Q: The target is a DUF4844 domain-containing protein from Pseudomonas: MADKNTMLNAFLTRIEHLEGDDECLEPIKPALTALSNDILSHTDTPDTAFLLSRFEHCMHEINAFEDSIETVERESILEFLYALGDAVGLPSDDDYLEAWRGDW

The starting nanobody is: QVQLVESGGGLVQPGGSLRLSCAASGFRTFPLWIAWFRQAPGKEREGVSWLNSLIDSTTYVDSVKDRFTISRHNANNTVYLQMNMLKPEDTAIYYCAATRNIYAILGPSDVAYWGQGTQVTVSS

Computed backbone of the complex, before any changes:
């Protein structure tokens, strides 16, 4: 069975390989890394409210760079975030990120 | 709609081979854990093989080890179970099972999505 550290490292590796323009993505990667650590380094099972608050914070950080995000970056960032959310029990079918996504 | 669809079952003689397919569709994110379960007549569903799609790790129960191989084609969201050296004891309905969360599928109650099943019959 894979452990949480192995899974965390796999997600961190995905961050380094996101599709899109590097000038856009590099300042966004710290927010994605912080979120991944916040929700996958827990020894207990975080509740839904905690998880949603961490995703909300991450989306607000990304919004600061909304002017540089184009279709390729938007798609790769959202795919990453929804995969991470599904992994911790936030179903991507609920479109929960849309509540916080800025003009990007 | 999220959907798992199995195919490839059938009737085969002992010692034969079959390849089962599980096509995953409608998922925004590909399932993190995919497993094959089987249910023989009069028995409970039991897991036989598991794939973690994030790290590409595979696991098998001892009774199928070295005879069955679980694999994934990255391009088409399909998971396979290659079954070799089949025995009458392998006769069962085979189900594709999946979850998108990080926790491994230890039993049927951990499964979020089931396919409809495909029959495998090993008989002379």
């Amino acid at each position: 069975m894979a452990d949480k550290n192995t899974m965390l490292n796999a997600f961190l590796t995905r961050i380094e390989h996101l599709e899109g323009d590097d000038e856009c993505l590099e300042p966004i990667k710290p927010a994605l890394t912080a979120l991944s650590n916040d929700i996958l380094s827990h020894t207990d099972t975080p509740d839904t409210a905690f998880l949603l608050s961490r995703f909300e914070h991450c989306m607000h950080e990304i919004n600061a760079f909304e002017d540089s995000i184009e279709t390729v970056e938007r798609e790769s960032i959202l795919e990453f975030l929804y995969a991470l959310g599904d992994a911790v029990g936030l179903p991507s079918d609920d479109d929960y990120l849309e509540a916080w996504r800025g003009d990007w | 709609q999220v959907q798992l669809v199995e195919s490839g079952g059938g009737l085969v003689q002992p010692g034969g081979s079959l390849r089962l397919s599980c096509a995953a569709s409608g998922f925004r994110t590909f399932p993190l854990w995919i497993a094959w379960f089987r249910q023989a007549p009069g028995k409970e569903r039991e897991g036989v093989s598991w794939l973690n799609s994030l790290i590409d790790s595979t696991t098998y129960v001892d009774s199928v080890k070295d005879r069955f191989t679980i694999s994934r084609h990255n391009a088409n969201n399909t998971v396979y179970l290659q079954m070799n050296m089949l025995k009458p004891e392998d006769t069962a309905i085979y189900y594709c099972a999946a979850t998108r969360n990080i926790y491994a599928i230890l039993g049927p109650s951990d499964v979020a999505y089931w396919g409809q099943g495909t029959q495998v019959t090993v008989s002379s």

A: All structures and binding effects here are predicted by a model, and none is an experimental result.

Q: Numbering each chain sequentially, what comes of mutating the nanobody's asparagine 52 to methionine, asparagine 101 to methionine and alanine 104 to leucine?

A: Computed binding goes down sharply, with no reliable placement on the target. Asn52 in CDR2 rests against target Met7, while Asn101 and Ala104 in CDR3 only graze the surface. Larger, greasier side chains may fit poorly, but their effects cannot be separated.

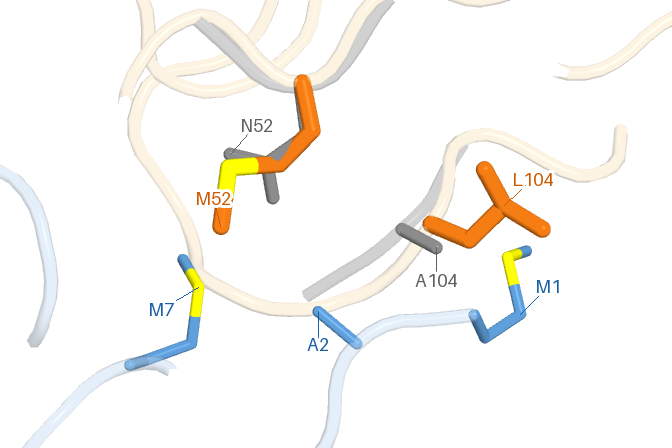
Asparagine 52 to methionine and alanine 104 to leucine, overlaid on the earlier pose near target Met1 and Met7, with old side chains gray, new ones orange and target residues blue. These views use one predicted model apiece and draw its polar contacts as dashes; the description keeps to bonds found in a majority of the models.

Q: What about isoleucine 55 to valine, arginine 100 to asparagine and alanine 104 to glycine?

A: Computed binding falls a long way, and the pose is uncertain. In the starting design, Ile55 in CDR2 touches target Thr6, and Arg100 in CDR3 forms salt bridges with target Asp86 and Asp93 and a hydrogen bond to Ser92. Neutral asparagine cannot form salt bridges, which may contribute.

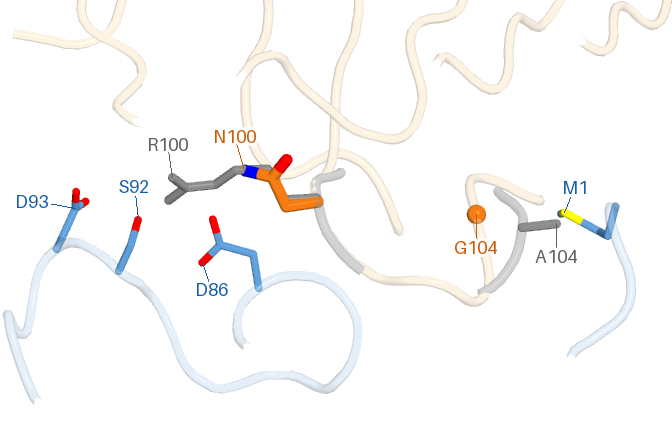
Arginine 100 to asparagine and alanine 104 to glycine, with target Met1, Asp86 and Asp93.

Q: And arginine 100 to threonine, asparagine 101 to glycine and alanine 104 to glutamate?

A: The result is a large drop in computed binding, without a dependable pose. CDR3 loses a positive charge and gains a negative one, and glycine may loosen it. No single mutation can be blamed.

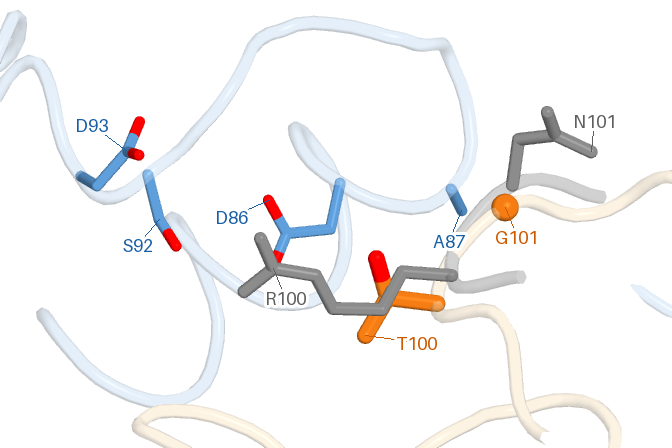
Arginine 100 to threonine and asparagine 101 to glycine, with target Asp86, Ala87 and Asp93.

Q: How does a candidate with asparagine 52 to lysine, arginine 100 to isoleucine and leucine 106 to isoleucine fare?

A: Its computed binding goes far down, and the model cannot settle on a complex. Lysine could put a charge against the target's nonpolar Met7, while isoleucine at 100 offers its aspartates no polar partner. Leu106 in CDR3 has no lasting contact to lose.

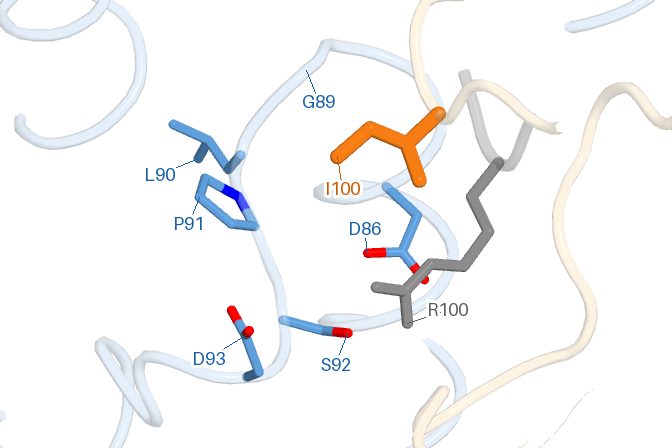
Arginine 100 to isoleucine, with target Asp86, Ser92 and Asp93.

Q: What follows from leucine 32 to isoleucine, asparagine 101 to lysine and leucine 106 to arginine?

A: Computed binding goes up greatly, and all three carry forward as the running best. In CDR1, Ile32 keeps leucine's contact with target Ala87 but loses Met7. Lys101 brushes target Asp86 and Ala87, as asparagine does, and now Gly89 too; Arg106 makes no stable contact. Added positive charge might suit this acidic target, but the contacts do not explain such a gain.

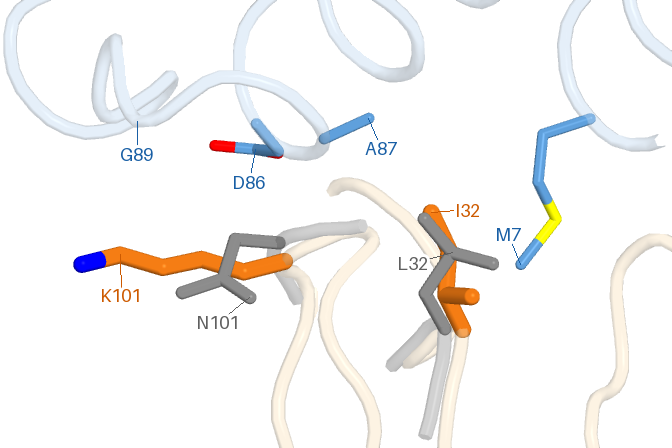
Leucine 32 to isoleucine and asparagine 101 to lysine, with target Met7, Asp86, Ala87 and Gly89.

Q: On that background, what do isoleucine 55 to valine, arginine 100 to threonine and proline 108 to glycine do?

A: They bring computed binding down. The smaller Val55 keeps target Thr6 but loses Ala2. Thr100 trades arginine's side-chain bonds for a backbone hydrogen bond to target Ala87, while the nanobody's Arg28 gains a salt bridge to Asp86 and hydrogen bonds to the backbone of Pro91 and Asp94. Position 108 stays off the target, though glycine could make CDR3 floppier.

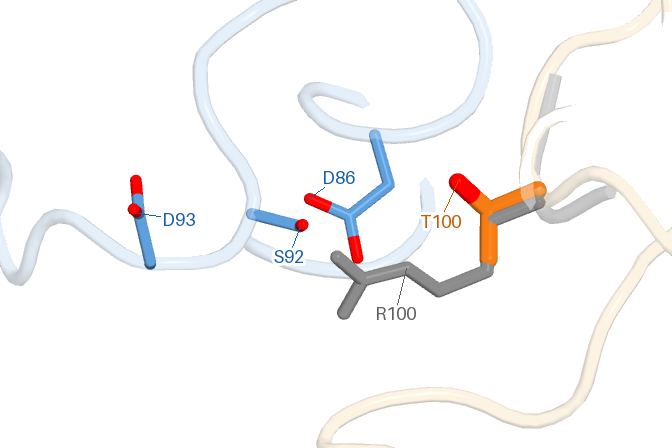
Arginine 100 to threonine, with target Asp86, Ser92 and Asp93.

Q: What about threonine 29 to tryptophan, asparagine 52 to phenylalanine and arginine 100 to serine?

A: Computed binding drops steeply, leaving no trustworthy pose. Thr29 in CDR1 sits against Tyr82 and Ala83 on a target helix and hydrogen-bonds to Asp86. Tryptophan lacks that hydroxyl and may be too bulky, as may phenylalanine beside target Met7.

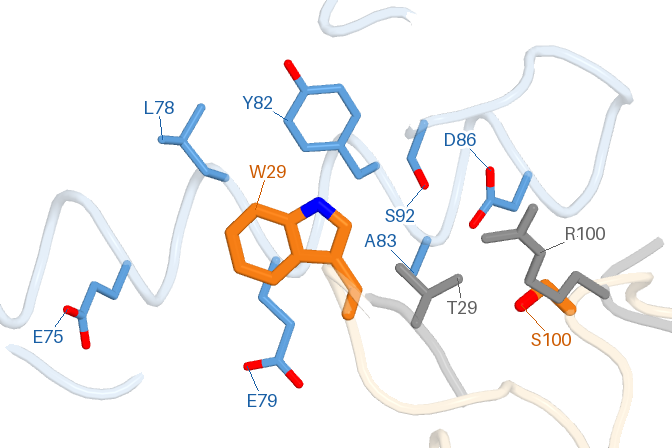
Threonine 29 to tryptophan and arginine 100 to serine, with target Tyr82, Ala83 and Asp86.

Q: And threonine 29 to isoleucine, arginine 100 to lysine and lysine 101 to aspartate?

A: Down goes computed binding, by a wide margin, and the placement is unresolved. Isoleucine branches like threonine but cannot supply its hydrogen bond to target Asp86. Lys100 keeps its charge, but Asp101 could be repelled by that same aspartate.

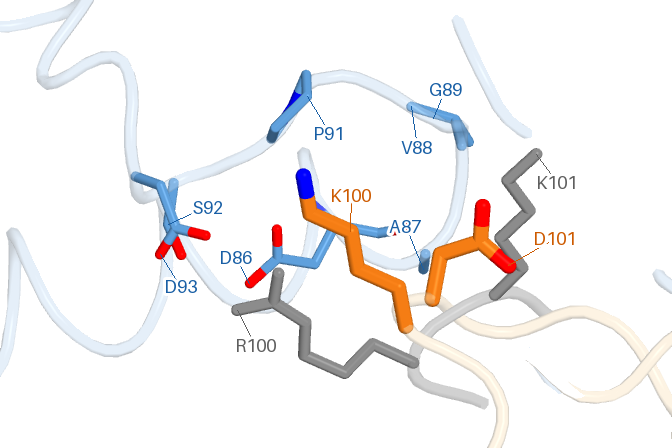
Arginine 100 to lysine and lysine 101 to aspartate, overlaid on the earlier pose near target Asp86 and Asp93.

Q: What happens with leucine 54 to isoleucine, arginine 100 to tyrosine and isoleucine 102 to alanine?

A: Computed binding goes down heavily, and no convincing complex emerges. In the running best, Leu54 in CDR2 nestles against Met7, Ala10, Phe11 and Arg14 on one target helix, and Ile102 in CDR3 spans target Met7 and Ala87. Reshaping one and shortening the other plausibly weakens this hydrophobic packing, alongside the change at 100.

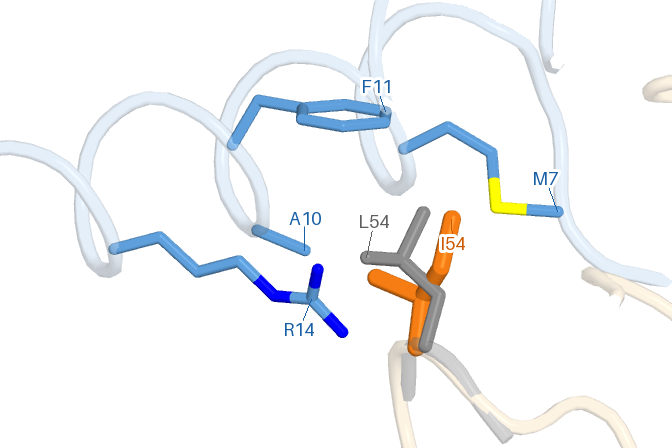
Leucine 54 to isoleucine, overlaid on the earlier pose near target Met7, Ala10, Phe11 and Arg14.

Q: What of asparagine 52 to tyrosine, leucine 54 to tryptophan and arginine 100 to lysine?

A: This candidate loses much computed binding and has no reliable pose. Asn52 and Leu54 both already touch target Met7, so two aromatic rings may overcrowd that helix. The part played by Lys100 is unclear.

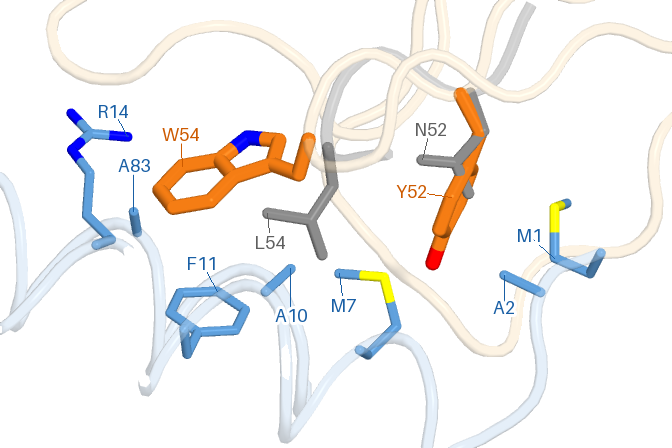
Leucine 54 to tryptophan and asparagine 52 to tyrosine, with target Met7, Ala10 and Phe11.

Q: How about isoleucine 32 back to leucine, arginine 100 to asparagine and lysine 101 to glycine?

A: Computed binding goes down a great deal. Leu32 touches target Met7 in place of Ala87, Asn100 meets Asp86 without salt bridges, and Gly101 no longer reaches Gly89. The nanobody's Ala104 gains contact with target Met1. Removing two positive charges near the acidic patch may matter, as may the reversal at 32.

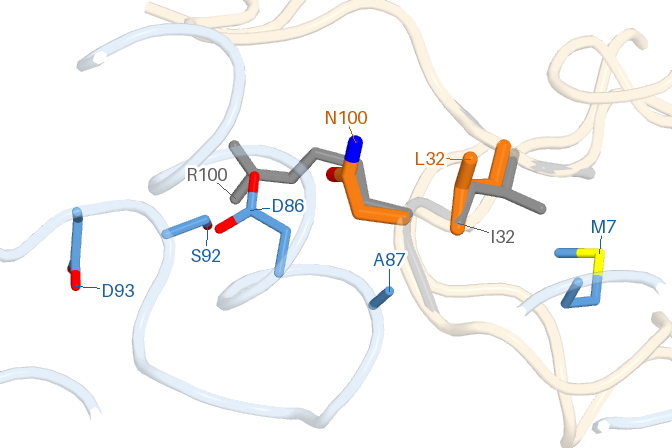
Arginine 100 to asparagine and isoleucine 32 to leucine, with target Met7, Asp86 and Ala87.

Q: And threonine 29 to serine, isoleucine 55 to valine and arginine 100 to asparagine?

A: There is a large fall in computed binding. Ser29 keeps the hydrogen bond to target Asp86 and contact with Ala83 but loses Tyr82, suggesting that threonine's methyl group helps. Val55 only skims the target, and Asn100 lacks arginine's salt bridges. New bonds from the nanobody's Arg28 to target Asp86 and Pro91, and from its Tyr113 to Ser92, evidently do not compensate.

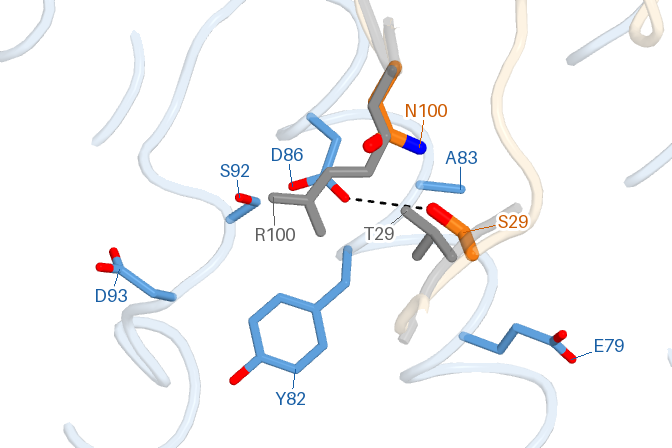
Arginine 100 to asparagine and threonine 29 to serine, with target Tyr82, Ala83 and Asp86.

Q: What do arginine 28 to tyrosine, asparagine 52 to proline and leucine 54 to tyrosine give?

A: They send computed binding far down, with the pose in doubt. Arg28 in CDR1 lies against target Tyr82, hydrogen-bonds to the Ser92 backbone and forms a salt bridge with Asp95, which tyrosine cannot replace. Proline may also distort CDR2, and Tyr54 may crowd the target helix.

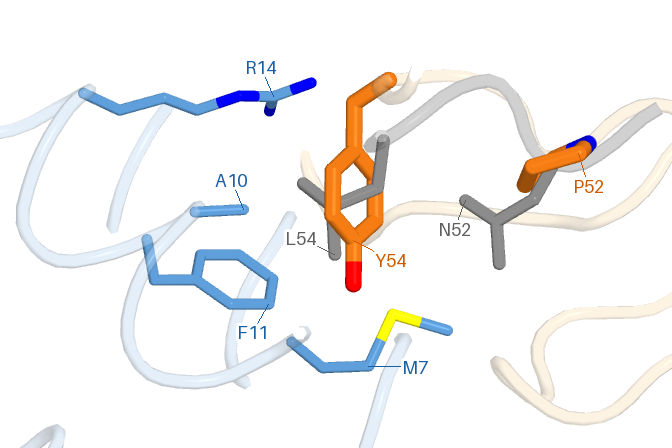
Leucine 54 to tyrosine and asparagine 52 to proline, overlaid on the earlier pose near target Met7 and Phe11.

Q: What about arginine 28 to lysine, isoleucine 32 to tyrosine and tyrosine 103 to valine?

A: Computed binding sinks sharply, and the model is unsure where the nanobody sits. Lysine keeps the charge but has fewer hydrogen-bond donors than arginine. Tyr32 may not fit where isoleucine meets the target's small Ala87, and Tyr103 in CDR3, which grazes target Lys4 and Thr45, loses its ring and hydroxyl.

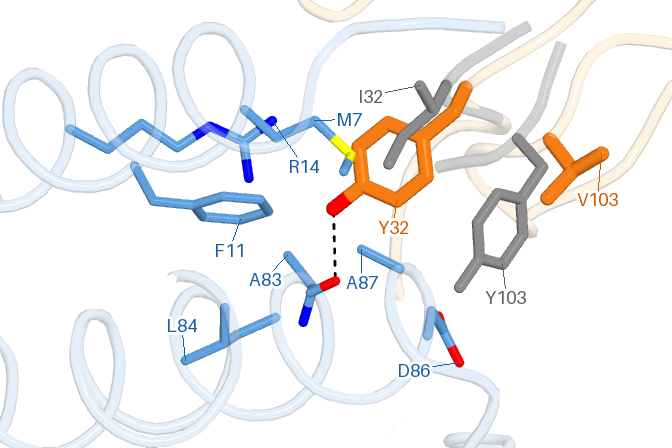
Isoleucine 32 to tyrosine and tyrosine 103 to valine, with target Met7, Asp86 and Ala87.

Q: And isoleucine 34 to methionine, arginine 100 to threonine and alanine 104 to glutamate?

A: Computed binding goes up, making this the running best with all three kept. Thr100 leans on target Asp86 without arginine's salt bridges, so those are dispensable here. Met34 in CDR1 and Glu104 have no persistent target contact, but the nanobody's Phe30 now meets target Arg14 and Ala83, perhaps because Met34 resettles CDR1. Thr100 also appears in two losing candidates, once with Glu104, so the accompanying residues seem decisive.

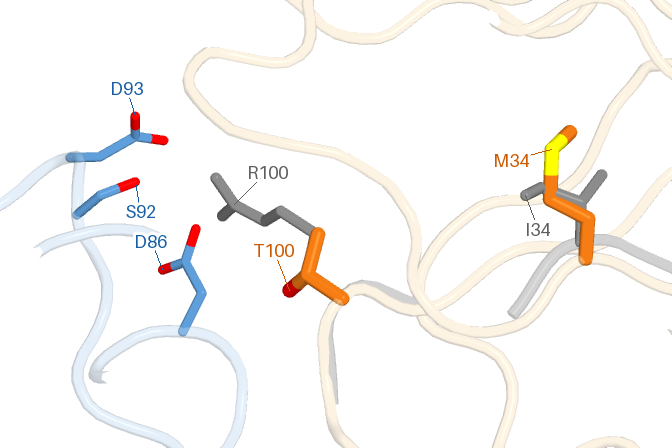
Arginine 100 to threonine and isoleucine 34 to methionine, with target Asp86, Ser92 and Asp93.

Q: From there, what comes of arginine 28 to leucine, threonine 29 to isoleucine and isoleucine 55 to valine?

A: Computed binding goes down steeply, with no credible pose. Nonpolar side chains at 28 and 29 cannot keep the salt bridge to target Asp95 or the hydrogen bond to Asp86, a likely cost. Valine also trims a side chain that touches target Thr6 and Met7.

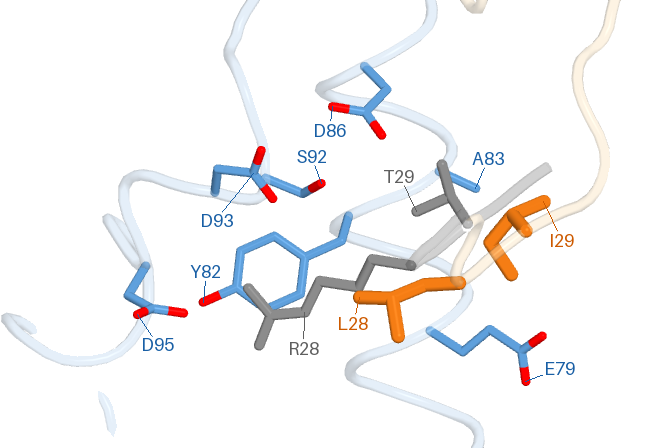
Threonine 29 to isoleucine and arginine 28 to leucine, overlaid on the earlier pose near target Tyr82, Asp86 and Asp95.

Q: What happens with phenylalanine 30 to leucine, isoleucine 102 to methionine and tyrosine 103 to proline?

A: Computed binding declines greatly, and the nanobody shifts. Leu30 loses target Arg14 and Ala83 and merely brushes Asp86. Met102 touches target Asp3, giving up Lys4, Met7 and Ala87, including a backbone hydrogen bond to Ala87. Pro103 loses tyrosine's hydrogen bond to target Thr45 and may bend CDR3. The nanobody's Arg28 and Thr29 also slip off target Ser92 and Tyr82, respectively.

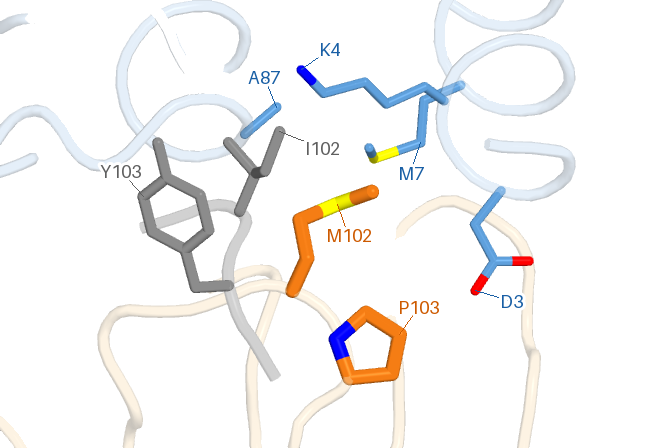
Isoleucine 102 to methionine and tyrosine 103 to proline, with the old binder overlaid on the new pose near target Asp3, Met7 and Ala87.

Q: Which design is best overall?

A: The one carrying Ile32, Met34, Thr100, Lys101, Glu104 and Arg106, with a confidently modelled interface and computed binding far above the start: QVQLVESGGGLVQPGGSLRLSCAASGFRTFPIWMAWFRQAPGKEREGVSWLNSLIDSTTYVDSVKDRFTISRHNANNTVYLQMNMLKPEDTAIYYCAATTKIYEIRGPSDVAYWGQGTQVTVSS

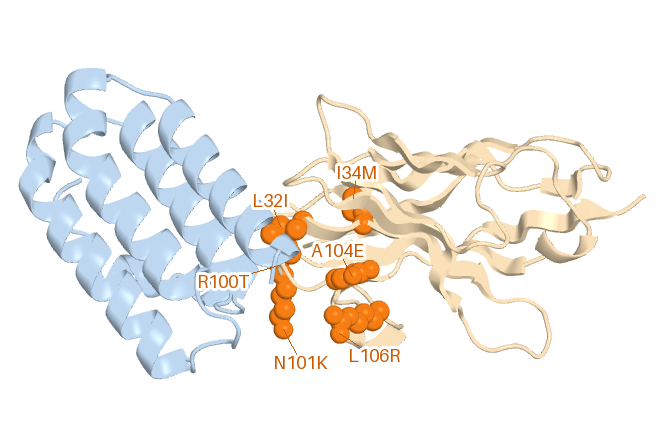
The final complex, with the target pale blue, the nanobody pale orange and side chains that differ from the start as orange spheres.

Q: What does this target want from a binder?

A: The predictions favor medium-sized hydrophobic side chains, Leu54, Ile55 and Ile102, around target Met7, with compact Asn52 and the ring of Trp33 alongside. Ile32 and Ile102 cover target Ala87, and Phe30 lies against Arg14 and Ala83. For polar contacts, they favor Arg28 for target Asp95 and Ser92, Thr29 for Asp86, and Tyr103 for Thr45. Position 100 can be arginine or, in suitable company, threonine.

They disfavor aromatic rings at 29, 32, 52 and 54, trimming 55 or 102, removing polar groups at 28 and 29, and glycine or aspartate at 101. Since mutations always come in threes, each preference is an inference from combinations.